# Designing a minibinder against YfcL

The binder covers a mostly helical surface of YfcL, a protein from Vibrionaceae, where nonpolar side chains lie among charged, largely acidic ones. The starting minibinder has 85 residues and meets this surface with its second and third helices.

Target sequence: MIQEYEEKILDLIDAMVETASDDELFASGYLRGHISLAAADCEQEGMDEVATLKARVDESLKSNANELNPSDQVLVRNFWASLQEQAG

Starting binder sequence: SEEGSVGSARVLRRWTQKNARFIIRIFRKIVDRPIGNRYVKDRFLGFARAFLEVMEENPDEFDEDEIEELKELIERLEEMEIEDQ

In silico complex, binder last:
Amino acid sequence: MIQEYEEKILDLIDAMVETASDDELFASGYLRGHISLAAADCEQEGMDEVATLKARVDESLKSNANELNPSDQVLVRNFWASLQEQAG
Amino acid sequence: SEEGSVGSARVLRRWTQKNARFIIRIFRKIVDRPIGNRYVKDRFLGFARAFLEVMEENPDEFDEDEIEELKELIERLEEMEIEDQ
Repeated sequence: MIQEYEEKILDLIDAMVETASDDELFASGYLRGHISLAAADCEQEGMDEVATLKARVDESLKSNANELNPSDQVLVRNFWASLQEQAG
Repeated sequence: SEEGSVGSARVLRRWTQKNARFIIRIFRKIVDRPIGNRYVKDRFLGFARAFLEVMEENPDEFDEDEIEELKELIERLEEMEIEDQ
């Protein structure tokens, strides 16, 4: 059900874009890349569980954390947690 | 390491094409809105440049229009003045 979950994340982001702060716009674009790659990897491996996708996104963010300064790392992680809470 | 990008080139093409349209939509929205600070500008420039590099390394995977649009957006972002200087 990863495609449904990813689509729901996109819907949540799209709904927020009209009123999103510049921080939220950045976080959404950055997260989208990580989520897309993680979802693609899961699909290639025949995995479809949302928990697996979430774990891979977390790992991807951790592995690439040096791309972001510490406050941006917190921003992205907090935004990701909020989206997960909204999407279920 | 390049195992994620090379070993799954077919999968990357499929997901990166969807992501490219979404990312360009986001960049268009940020350029069409007042940008309040240099911090946001620098973040989007870094992200856009990294994504453009992927597109140019795989030109057959993306529309020329998307690549050209991202180049234009990067130029517009580089030239944007921050109102609070």

All structures here are predictions, and every change in binding is a computer model's assessment of them, not a measurement. Each mutant is made from the best design so far and compared with it, and edits always refer to the binder.

## The amino terminus and the charged contacts

The first edit, p.Ser5Pro, replaces a loop serine that makes no lasting contact with the target. The predicted effect is neutral. Proline makes none either, so stiffening this loop seems to matter little, and Ser5 stays.

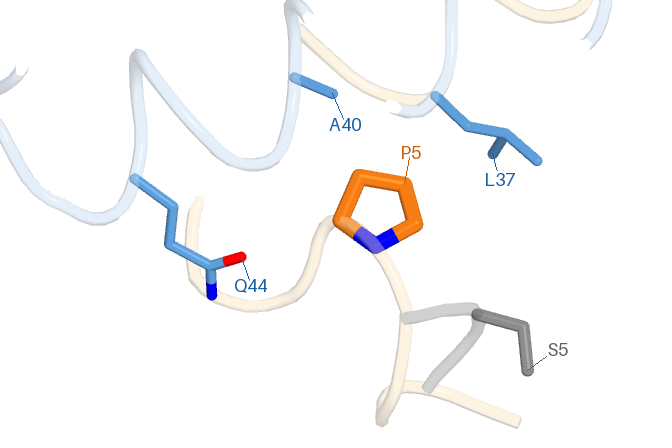
The p.Ser5Pro edit near target Leu37, Ala40 and Gln44, with the old side chain gray, the new one orange and target residues blue. These views use one predicted model apiece and draw its polar contacts as dashes; some don't hold up in repeat predictions, and the text doesn't count them.

In p.Arg14Met/p.Arg43Gln, binder Arg14 has no stable partner, whereas Arg43 forms salt bridges with target Asp23 and Asp72 and rests against Phe26. The pair is predicted to destabilize the complex, and no reliable pose emerges. Neutral glutamine cannot form those salt bridges, a plausible cause, though the edits are not separated.

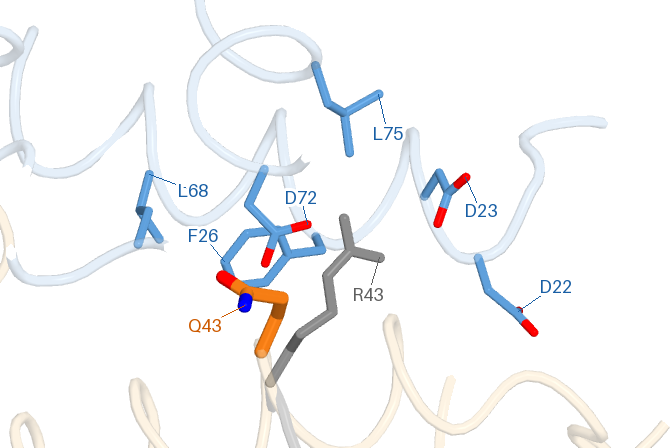
The p.Arg43Gln edit with target Asp23, Phe26 and Asp72.

## Helix 2 and the loop after it

Binder Asn19 lies against target Arg32 and hydrogen-bonds to it. Shortening it with p.Asn19Ser has a negative predicted effect, leaving the binder's placement uncertain. Serine is polar too, but may lack the reach.

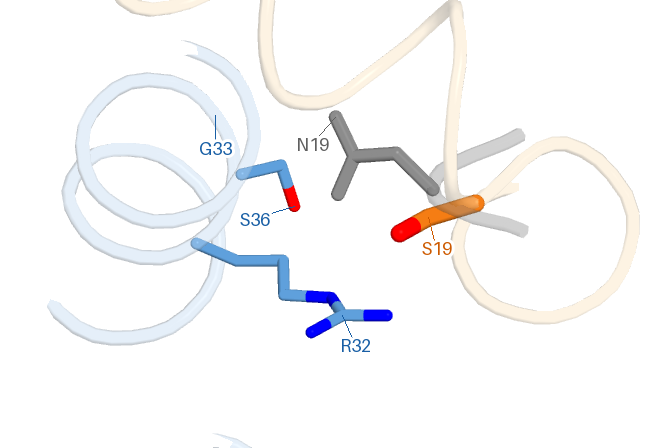
The p.Asn19Ser edit with target Arg32, Gly33 and Ser36.

The mutant p.Phe22Tyr/p.Lys29Glu alters a ring that contacts target Ile13 and Arg32, and a lysine that lies on target Val17 and pairs with Glu18. It is predicted to destabilize the complex, with no dependable pose. Charge reversal could make target Glu18 repulsive, but either edit may contribute.

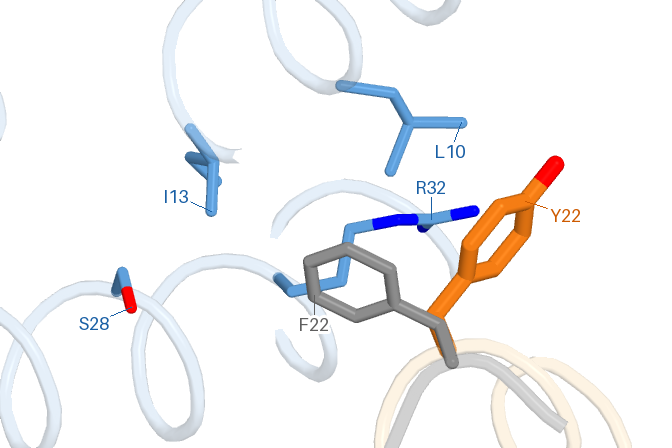
The p.Phe22Tyr edit among target Leu10, Ile13, Ser28 and Arg32.

Binder Pro34, in a loop, only grazes target Asp22. For p.Pro34Ala the predicted effect is negative, and the model cannot place the binder confidently. So faint a contact explains little; proline may instead help shape the loop.

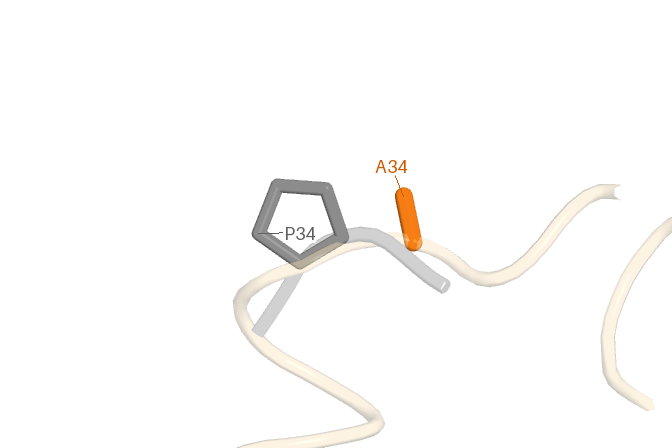
The p.Pro34Ala edit, with no target residue near enough to draw.

## The central face, from helices 2 and 3

With p.Arg43Tyr/p.Phe44Ile, the binder gives up the arginine bridging target Asp23 and Asp72 and a ring lying on target Leu25 and Phe26. The mutant is predicted to destabilize the complex and yields no trustworthy pose. Losing the positive charge is again a suspect, and again it is not isolated.

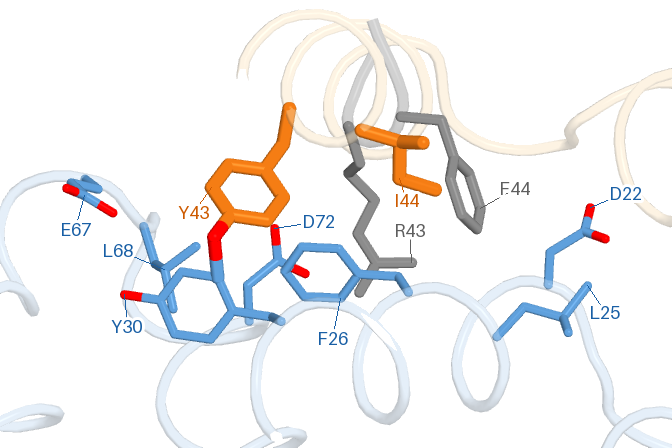
The p.Arg43Tyr/p.Phe44Ile edits near target Asp22, Leu25, Phe26 and Asp72.

Next, p.Phe22Glu puts an acid in place of the ring against target Ile13 and Arg32. The predicted effect is negative, and the pose is unresolved. Although glutamate could pair with arginine, it probably suits the nonpolar Ile13 poorly.

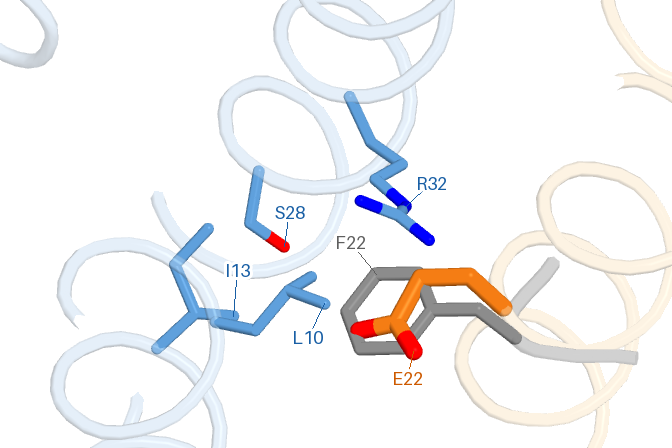
The p.Phe22Glu edit among target Leu10, Ile13, Ser28 and Arg32.

The edit p.Asn19Ala removes the amide that hydrogen-bonds to target Arg32. This is predicted to destabilize the complex, without a convincing pose. Together with the serine result, it suggests that the position needs both length and polarity.

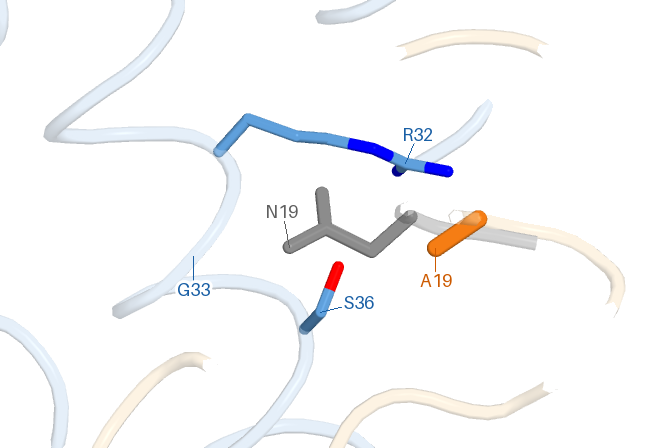
The p.Asn19Ala edit with target Arg32, Gly33 and Ser36.

In p.Leu12Tyr/p.Phe44Ala, binder Leu12 has no persistent contact, while Phe44 covers target Leu25 and Phe26. Predicted binding is essentially unchanged, and neither edit is kept. The binder adopts a different pose, with Tyr12 brushing target Glu18 and Ala44 lacking a stable partner. Phe44 may be dispensable, though the changed pose clouds that inference.

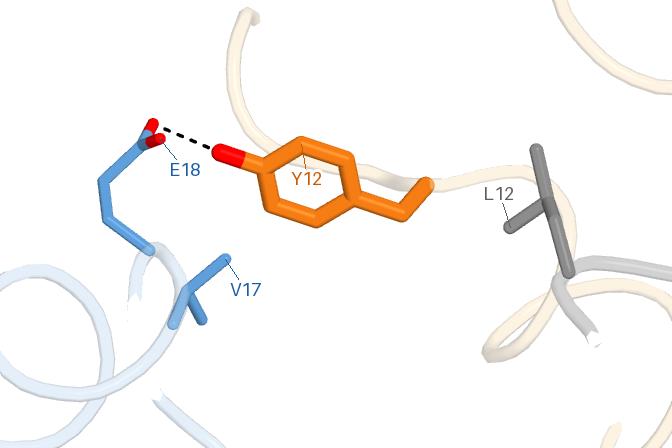
The p.Leu12Tyr edit near target Val17 and Glu18.

The edit p.Phe22Trp enlarges the ring that meets target Ile13 and Arg32. Its predicted effect is negative, with no reliable placement. The bulkier indole may not fit, so being aromatic appears insufficient.

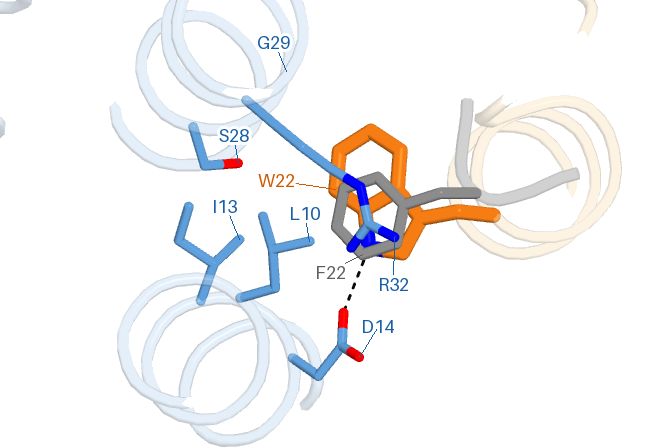
The p.Phe22Trp edit among target Ile13, Ser28, Gly29 and Arg32.

## The connecting loops

Neither loop residue altered by p.Trp15Met/p.Gly36Thr touches the target consistently. The mutant is predicted to destabilize the complex, and its pose is uncertain. Contacts do not explain this, although replacing glycine can restrict a loop's backbone.

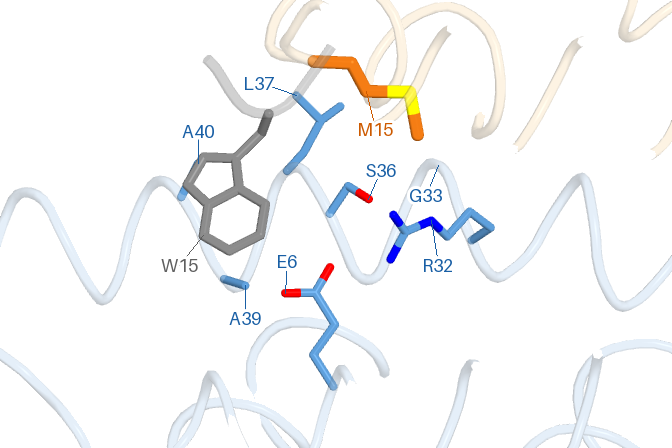
The p.Trp15Met edit near target Arg32, Gly33, Ser36 and Leu37.

Binder Thr16, between the first two helices, also lacks a lasting contact. The edit p.Thr16Asn is predicted to stabilize the complex greatly, and this becomes the best design so far. Asn16 itself only skims target Ser36, but helix 1 now joins the interface: binder Arg10 and Arg13 lie on target Leu37, and binder Arg14 forms a salt bridge with target Glu67. Asparagine adopts turn conformations more readily than branched threonine, which may let the helix settle there.

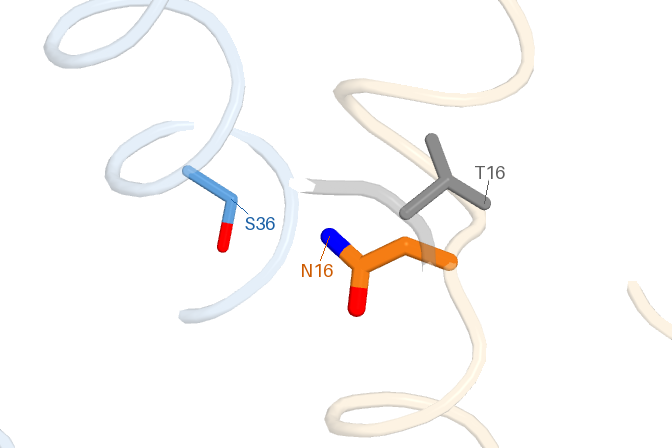
The p.Thr16Asn edit beside target Ser36.

## The surface around target Leu25 and Ser28

On the Asn16 background, binder Phe22 contacts target Ile13, Val17, Ser28, Gly29 and Arg32, while binder Val40 rests on target Asp22. For p.Phe22Tyr/p.Val40Thr the predicted effect is positive, and both edits are carried forward. Tyr22 keeps the ring's contacts and adds a hydrogen bond to target Ser28; Thr40 still touches Asp22. The new bond may help, as may a polar residue beside the acid, but credit cannot be divided. Tyrosine's earlier setback came with p.Lys29Glu and without Asn16, so it need not reflect the tyrosine itself.

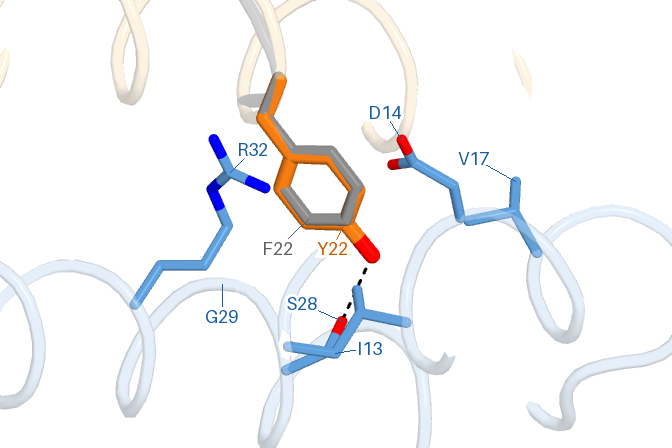
The p.Phe22Tyr edit among target Ile13, Val17, Ser28, Gly29 and Arg32.

Binder Phe44 now lies against target Asp22, Leu25 and Phe26. Replacing it through p.Phe44Asn is predicted to stabilize the complex, and the edit is retained. Asn44 makes only glancing contact with target Phe26, and binder Ile30 loses touch with target Asp22. These losses do not explain the gain, but, like the alanine mutant, they suggest that the ring is unnecessary.

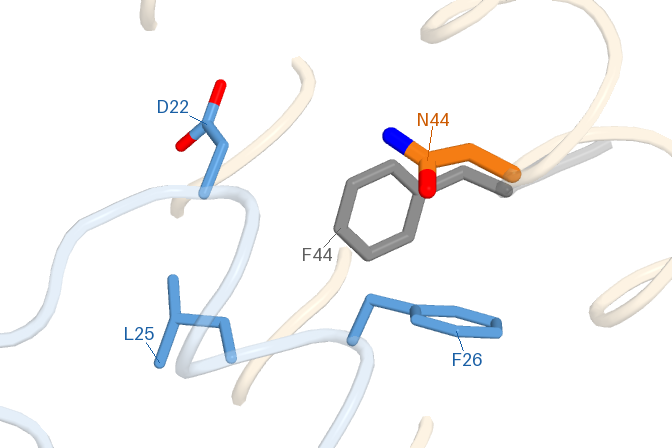
The p.Phe44Asn edit with target Asp22, Leu25 and Phe26.

## Helix 1 and the start of helix 2

In the best design so far, binder Arg10 lies on target Leu37 and pairs with Asp41. The edit p.Arg10Pro has a strongly negative predicted effect. Proline has no stable contact, and binder Arg13 also loses target Leu37, Ala40 and Asp41. Besides removing a charge, proline probably distorts the helix, which would account for the neighbor's losses.

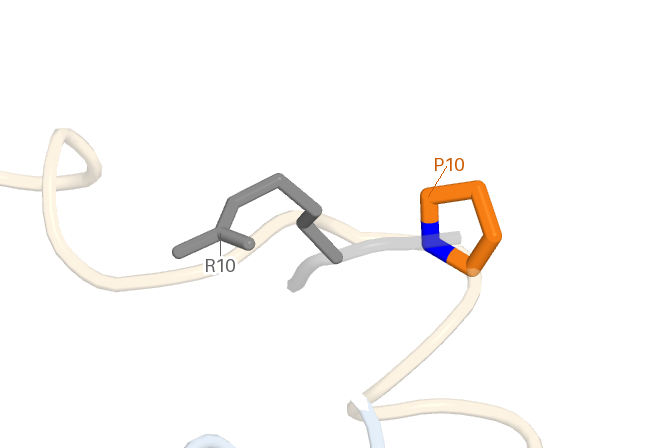
The p.Arg10Pro edit, with no target residue within drawing range.

The mutant p.Arg14Glu/p.Asn19Ser changes two well-connected residues. Binder Arg14 covers target Gly33, His34 and Leu37, hydrogen-bonds to His34 and pairs with Glu67; binder Asn19 hydrogen-bonds to target Arg32 and Ser36. The edits are predicted to destabilize the complex severely. Glu14 keeps only Leu37, and Ser19 scarcely reaches Arg32. Binder Arg13 loses its target contacts, while binder Val11 and Trp15 settle on target Gly33, and Val11 also on His34. Repulsion from target Glu67 could shift helix 1, but the serine may also be responsible.

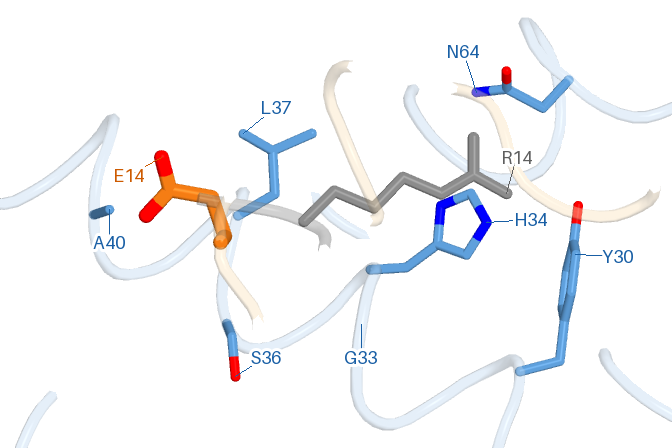
The p.Arg14Glu edit near target Gly33, His34, Ser36 and Leu37.

Made alone on this background, p.Asn19Ser removes the amide bonded to target Arg32 and Ser36. The predicted effect is strongly negative. Ser19 merely brushes target Phe26, binder Lys29 stops resting on target Glu18, and binder Tyr39 leaves target Asn69. Asn19 thus seems to position the wider interface. Since serine alone is so costly, the preceding mutant does not establish the cost of Glu14.

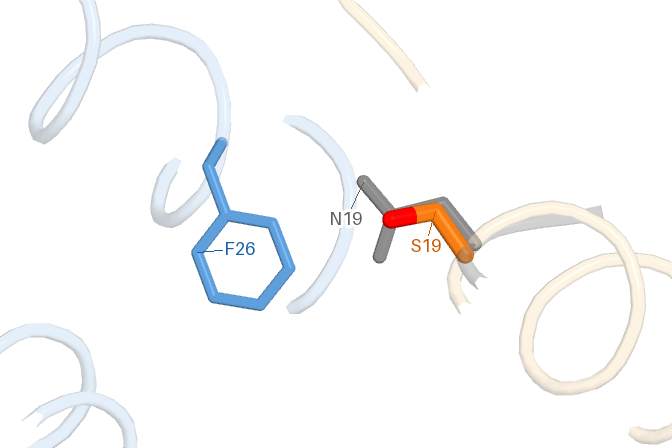
The p.Asn19Ser edit with target Phe26.

## What the YfcL surface asks for

The best design overall carries p.Thr16Asn/p.Phe22Tyr/p.Val40Thr/p.Phe44Asn. It has a confidently modelled interface and is predicted to bind far better than the start.

Final binder sequence: SEEGSVGSARVLRRWNQKNARYIIRIFRKIVDRPIGNRYTKDRNLGFARAFLEVMEENPDEFDEDEIEELKELIERLEEMEIEDQ

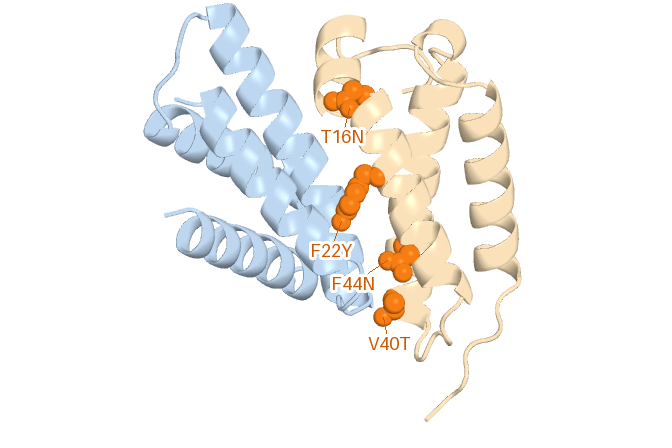
The final complex, with the target pale blue, the binder pale orange and the changed side chains as orange spheres.

The predictions favor a nonpolar center bordered by charge pairs. Binder position 22 suits phenylalanine or tyrosine against target Ile13 and Arg32, and position 19 needs asparagine's reach to target Arg32 and Ser36. Binder Ile23, Ile26, Ile30 and Phe47, never edited, cover the patch around target Leu25, Phe26 and Gly29.

At the border, the model pairs positive binder residues with target acids: Arg10 and Arg13 with Asp41, Arg14 with Glu67, Arg25 with Asp14, Lys29 with Glu18, Arg33 with Asp22, and Arg43 with Asp23 and Asp72. Most of these pairs are not tested individually. Asparagine is favored at binder position 16, apparently for bringing helix 1 onto target Leu37, and it is preferred to phenylalanine at 44.

The predictions argue against serine or alanine at binder position 19, glutamate or tryptophan at 22, proline at 10 and alanine at 34. Less certainly, they discourage removing or reversing the positive charges that face the target's acids.